Binder variants against a KTSC domain-containing protein

The site on this KTSC domain-containing protein from Sporomusaceae poses a mixed chemical problem. A strand near the end of the chain exposes backbone groups that need hydrogen-bond partners, amid both nonpolar and positively charged side chains. A 78-residue minibinder meets it with strands and helices of its own.

Target sequence: MDKVLQSVSIRSIRYDSVKQELDIHFLNRGTYRYQKVPLAVYEGLLLAELPDNYIEKQIKPNYQAVKMLTV

Starting binder: NNPGAAITKFFEGGRLVLAMLKNATPEQAIEVLRELIRLLRQATDPEDRRAIRRHIREVTRMLVEAIERAEAEEQQQQ

Here is the predicted structure of the unmutated complex.
């Protein structure tokens, strides 16, 4: 289930708690899947007043990502 | 799960998805480009072809970055 955040660069997010995978669809840059993201970190993103800042400070430096190429 | 695999392929939402490491090696990025070119040759839907071409451009950028990382690592080992 996709979630929409108030952001200029993020179109939507999706989280799988079983696999601990966080999908972020960046506007104009596609979808990245972040691995091993704890539920608390995902919940922190949902509550962040500045989602873009949260991603830059708390997600990108701490979790490996794959680029998702949907064809 | 193959730790050395360049591409993970799967279906999601009825679409084929290729997943590549954000920090892929040059060799891994090249394998992704080869697969994208193969898919482009087979695709007939104009929107699918447009998406694949966009992916090729982005992975080409990632290849250049991967080459730069590899060169920096070689310099640190000297």
């Amino acid at each position: 289930m996709d979630k929409v955040l108030q952001s200029v660069s993020i179109r939507s997010i999706r989280y799988d708690s079983v696999k601990q995978e966080l999908d972020i669809h960046f506007l104009n840059r596609g979808t990245y899947r972040y691995q091993k993201v704890p539920l608390a970190v995902y919940e922190g993103l949902l509550l962040a007043e500045l989602p873009d800042n949260y991603i830059e400070k708390q997600i990108k430096p701490n979790y490996q990502a794959v680029k998702m190429l949907t064809v | 799960n193959n730790p050395g695999a360049a591409i993970t392929k799967f279906f999601e939402g009825g679409r084929l998805v290729l997943a590549m490491l954000k920090n892929a090696t040059p060799e891994q990025a090249i394998e992704v480009l080869r697969e994208l070119i193969r898919l482009l040759r087979q695709a007939t839907d104009p929107e699918d072809r447009r998406a694949i071409r966009r992916h090729i451009r982005e992975v080409t950028r990632m290849l250049v970055e991967a080459i730069e990382r590899a060169e920096a690592e070689e310099q640190q080992q000297q």

All structures and outcomes here come from comparing computed models, and none is measured. Target residues are always labelled as such, and all others are the binder's. The starting binder is the first running best.

1. F10Y adds a hydroxyl to a first-strand ring that rests on target M68. The binder bearing it is predicted to perform about like the running best, so F10 stays. Y10 also lies against target M68, suggesting that the hydroxyl adds little.

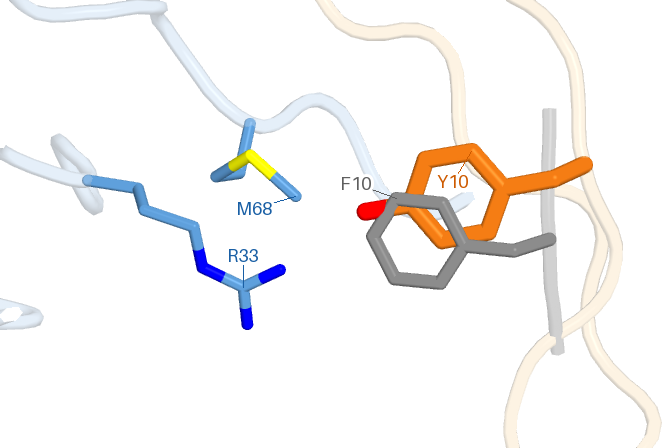
F10Y beside target R33 and M68, with the old side chain gray, the new one orange and target residues blue. Here and below, any dashes link polar atoms that lie close in one sampled model; the description keeps to bonds found in a majority of the models.

2. E12V removes a first-strand carboxylate that forms salt bridges with target R14 and R33 but lies near target D23. With this edit, the binder is expected to bind more loosely. No reliable placement emerges. The two attractions probably outweigh the nearby like charge.

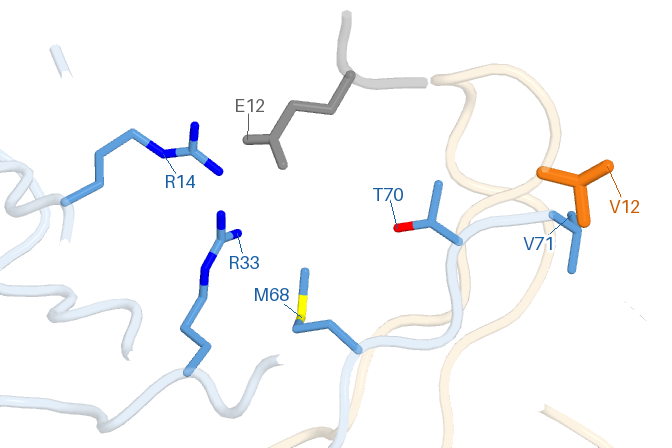
E12V overlaid on the earlier pose, near target R14 and R33.

3. E58Q neutralizes a second-helix residue that forms a salt bridge with target K67. The variant is modelled as a worse binder than the running best. Its position on the target is uncertain, but glutamine is close to glutamate in size, which points to the lost charge.

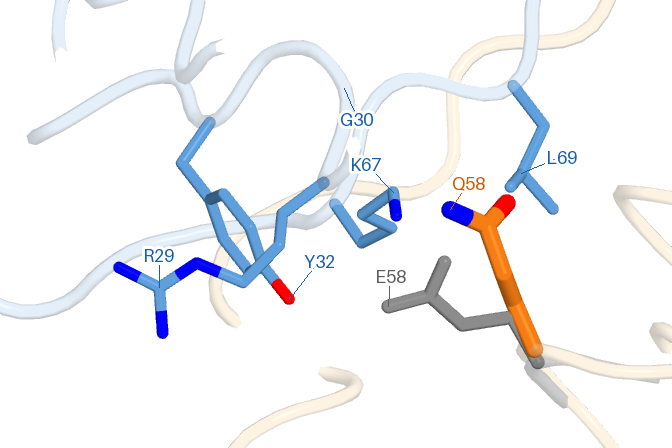
E58Q overlaid on the earlier pose, near target R29, G30 and K67.

4. A19V+D48R enlarges a second-strand alanine touching target V66 and reverses a second-helix charge that has no steady partner. Predicted binding moves sharply upward, and this becomes the running best. V19 spans target V66 and M68, and R48 reaches target V71, although L16 and V17 each lose some packing. Better nonpolar coverage may explain the gain, but neither edit can be credited alone.

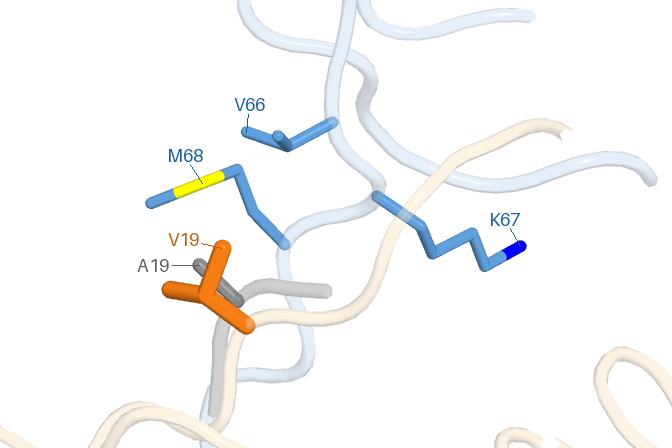
A19V beside target V66, K67 and M68.

5. M20E puts a charge on the second strand, where methionine packs against target K67 and pairs with its backbone. Engagement is predicted to be severely impaired. The model finds no dependable arrangement. Despite the nearby lysine, this position seems to need nonpolar packing more than an opposite charge.

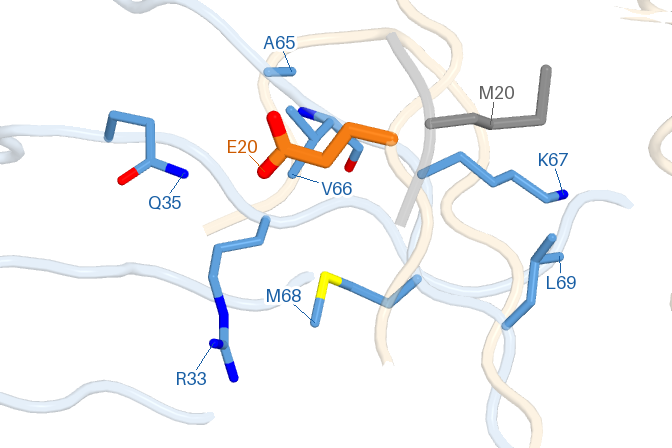
M20E overlaid on the earlier pose, near target K67 and L69.

6. K22W places a bulky ring in a loop, where lysine leans on target Y32 and A65. The computed effect is unfavorable for binding. W22 touches the same residues, while E58 loses its packing against target K67. The added bulk may disturb how the binder sits.

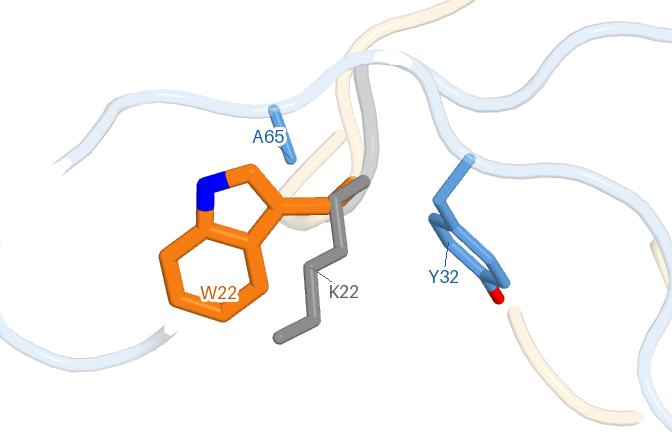
K22W beside target Y32 and A65.

7. V17A+R61G trims a second-strand valine touching target T70 and removes a second-helix arginine that hydrogen-bonds to the backbone of target N28, close to target R29. This binder is predicted to underperform the running best by far. A17 only grazes target L69 and T70, and G61 has no steady partner. Lost packing, a helix loosened by glycine, or both could be responsible.

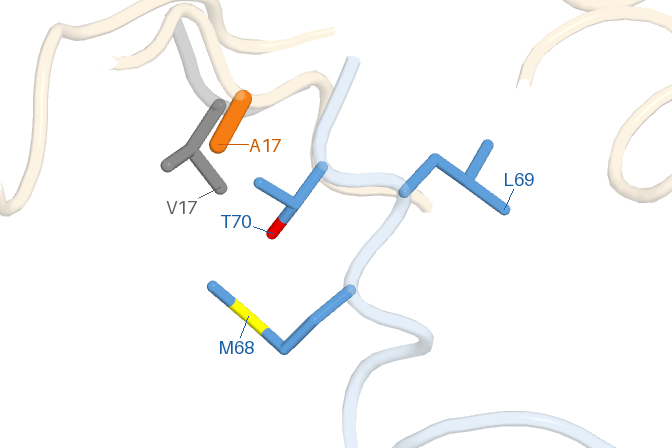
V17A beside target M68, L69 and T70.

8. R61V replaces the same arginine, giving up its bond to target N28 and its positive charge near target R29. The binder is expected to bind more tightly and becomes the running best. V61 makes no lasting contact, but E65 gains a salt bridge with target R29. Removing the repulsion plausibly frees that target arginine to pair.

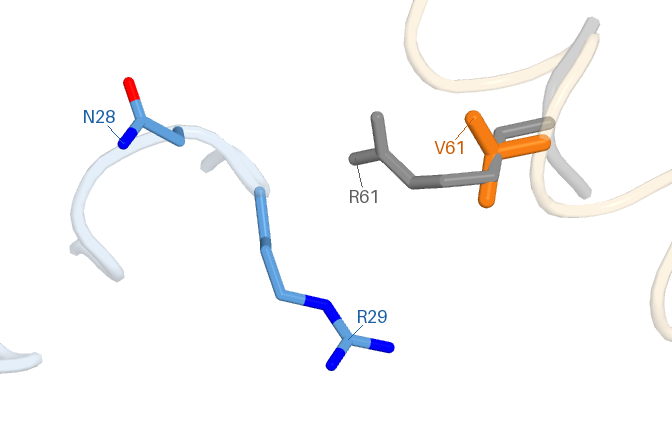
R61V beside target N28 and R29.

9. E58R reverses a charge that pairs with target K67, on a side chain that also touches target R29 and bonds to the backbone of target G30. The variant is modelled as a far worse binder than the running best. It cannot be placed with confidence, probably because arginine is repelled between two positive residues.

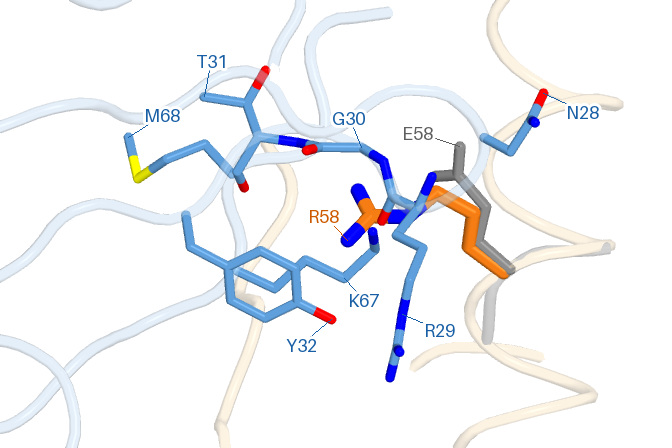
E58R overlaid on the earlier pose, near target R29, G30 and K67.

10. L18D+H55I changes two residues that press on target L69. L18, in the second strand, also pairs with that residue's backbone, while H55, in the second helix, touches target T70 and bonds to its backbone. Computed binding moves steeply downward. No trustworthy geometry results. Burying a carboxylate and losing the histidine's bond are both plausible costs, which this variant cannot separate.

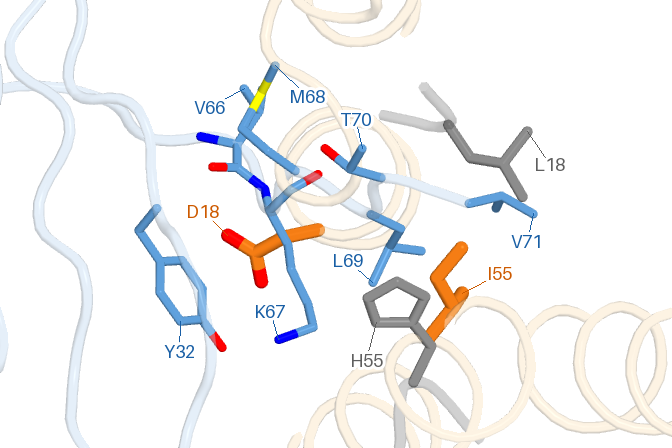
L18D+H55I overlaid on the earlier pose, near target L69, T70 and V71.

11. K22Y replaces the loop lysine, which in the running best touches target Y32 and A65 and shares a backbone hydrogen bond with the latter. Engagement is predicted to be impaired. Y22 keeps the packing but lacks the bond, and E58 loses packing against target K67. As with tryptophan, the ring may be too large to settle well.

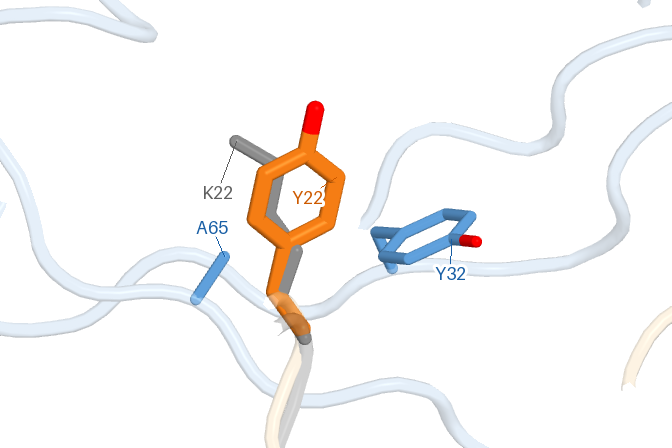
K22Y beside target Y32 and A65.

12. E58V substitutes a short nonpolar group for the glutamate that contacts target R29, G30 and K67. The computed effect is strongly unfavorable for binding. The placement is unresolved, but valine can supply neither the salt bridge nor the side-chain hydrogen bond. Together with the glutamine and arginine results, this argues for a negative charge here.

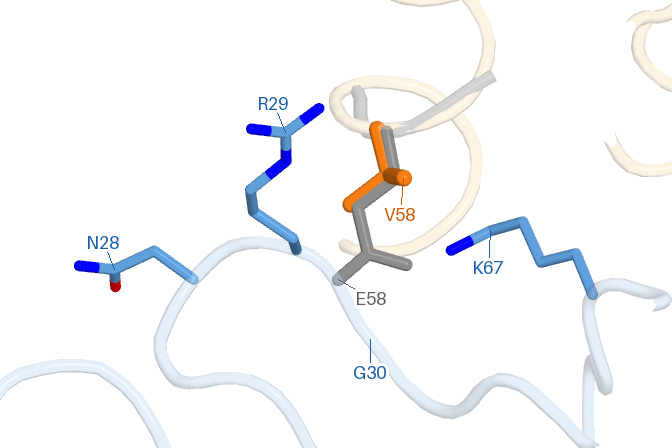
E58V overlaid on the earlier pose, near target R29, G30 and K67.

13. K22A cuts the lysine lying on target Y32 and A65 down to a methyl group. The resulting binder is predicted to outperform the running best and takes its place. A22 keeps both contacts and the backbone bond to target A65, while V59 shifts from target L69 to target K67, taking over packing from E58. A small side chain seems to let the loop fit comfortably.

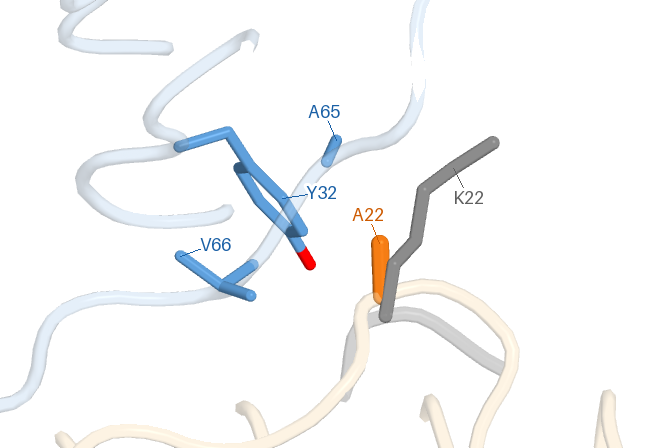
K22A beside target Y32, A65 and V66.

14. V17I lengthens the strand valine that rests on target T70. The binder is expected to bind about as before, so V17 stays. I17 only brushes target M68, L69 and T70, and its extra carbon apparently finds no pocket to fill.

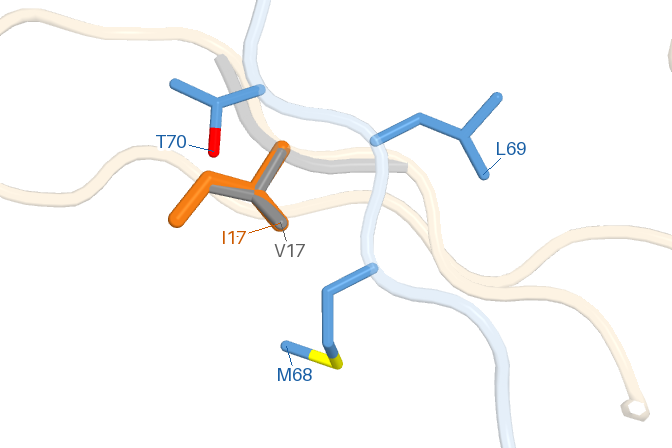
V17I beside target M68, L69 and T70.

15. L18F enlarges the leucine that packs and pairs with target L69. The variant is modelled as a worse binder than the running best. F18 retains those interactions and reaches target V71, but F10 loses target M68 and V17 loses target T70. Making room for the ring may cost packing elsewhere.

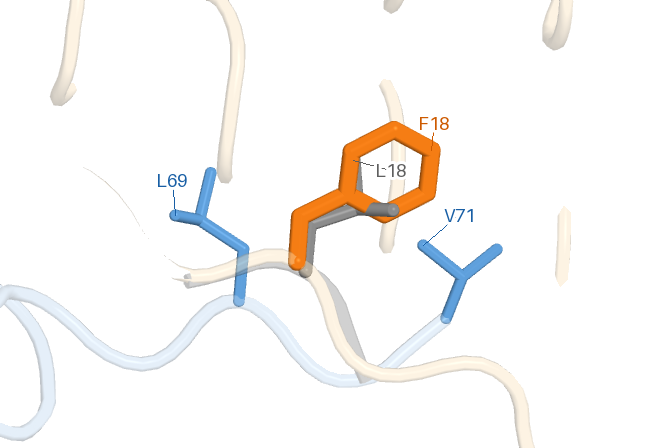
L18F beside target L69 and V71.

16. R15H exchanges a second-strand arginine lying against target T70. Predicted binding moves neither clearly up nor down, and R15 stays. H15 touches target T70 and V71 and bonds to the latter's backbone, while V17 and M20 lose some packing. The gains and losses may cancel.

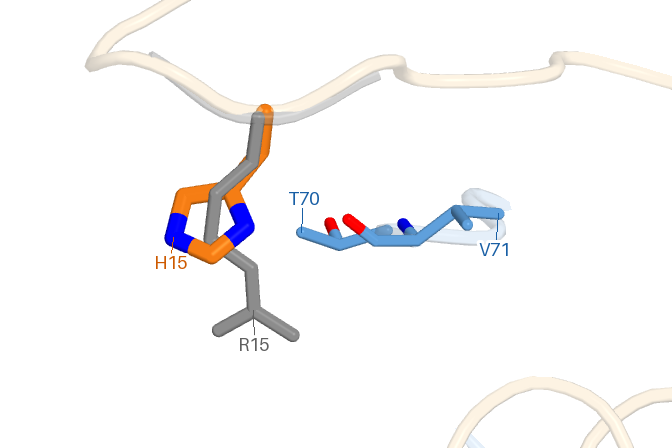
R15H beside target T70 and V71.

17. R48K keeps the positive charge on a helix residue that touches target V71. Engagement is predicted to be preserved, and the running best stands. K48 makes the same contact, so arginine's guanidinium group appears dispensable.

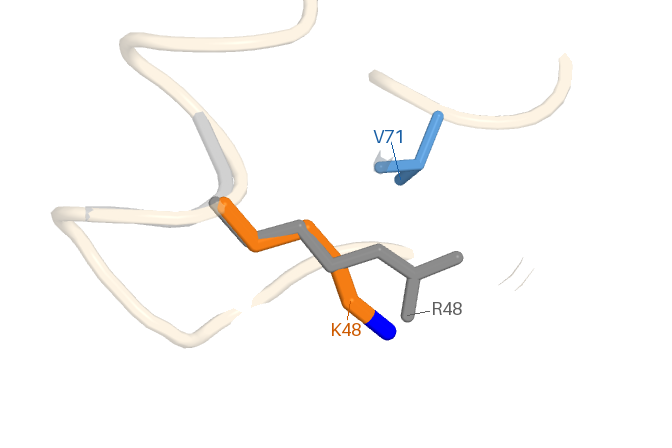
R48K beside target V71.

18. R48Q removes the charge from that same contact with target V71. The computed effect is about neutral for binding, and R48 stays. Q48 also packs there, suggesting that reach matters more than positive charge.

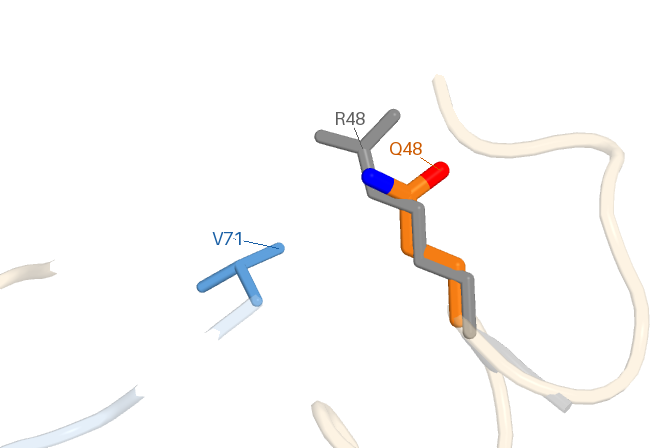
R48Q beside target V71.

19. R15E+V17N makes one strand residue acidic and another polar, where both rest on target T70. This binder is predicted to fall far short of the running best. It shifts on the target, leaving E15 skimming target V71 and N17 skimming target K67 and L69, while H55, E58 and V59 each lose an interaction. Weakened strand packing may unseat the helix too, though the share of each edit is unknown.

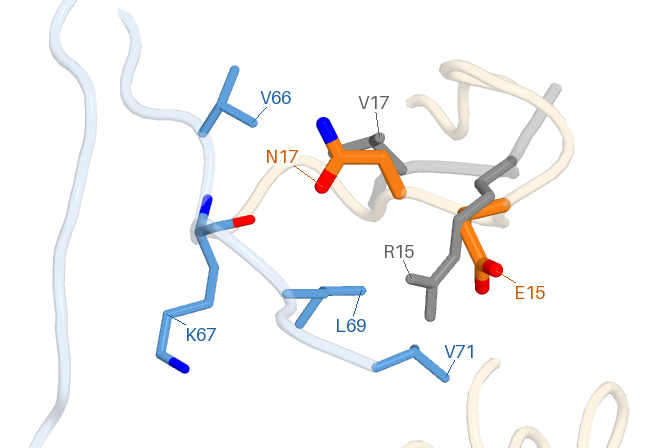
R15E+V17N near target K67, L69 and V71, with the earlier binder overlaid on the new pose.

The best design overall is variant 13, which carries A19V+K22A+D48R+R61V. Its interface is confidently modelled, and it is predicted to bind far better than the start.

Final binder: NNPGAAITKFFEGGRLVLVMLANATPEQAIEVLRELIRLLRQATDPERRRAIRRHIREVTVMLVEAIERAEAEEQQQQ

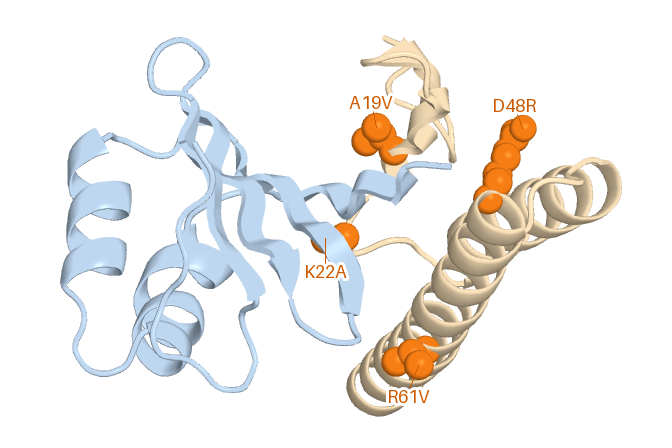
The whole final complex, with the target pale blue, the binder pale orange and side chains that differ from the start as orange spheres.

The predictions favor a binder that pairs with the target's last strand and the residue just beyond it, through backbone bonds from L16, L18, M20 and A22 to target V71, L69, K67 and A65, respectively. Nonpolar side chains accompany that pairing: leucine rather than phenylalanine at 18, methionine rather than glutamate at 20, valine or isoleucine at 17, and phenylalanine or tyrosine at 10. Position 22 does best small. Valine at 19 and a side chain at 48 that reaches target V71 are favored as a pair, with arginine, lysine and glutamine serving equally at 48. H55 lies over target L69 and T70, though its contribution is never isolated.

Facing target R29 and K67, the predictions favor glutamate at 58 and an uncharged valine at 61, with E65 nearby to form a salt bridge. E12 is also preferred to valine, although its starting salt bridges are not among the final contacts. The changes to avoid are removing the negative charge at 58, placing arginine beside the target's basic residues at 58 or 61, adding aromatic bulk at 18 or 22, and putting acidic or polar groups in the pairing strand's nonpolar positions.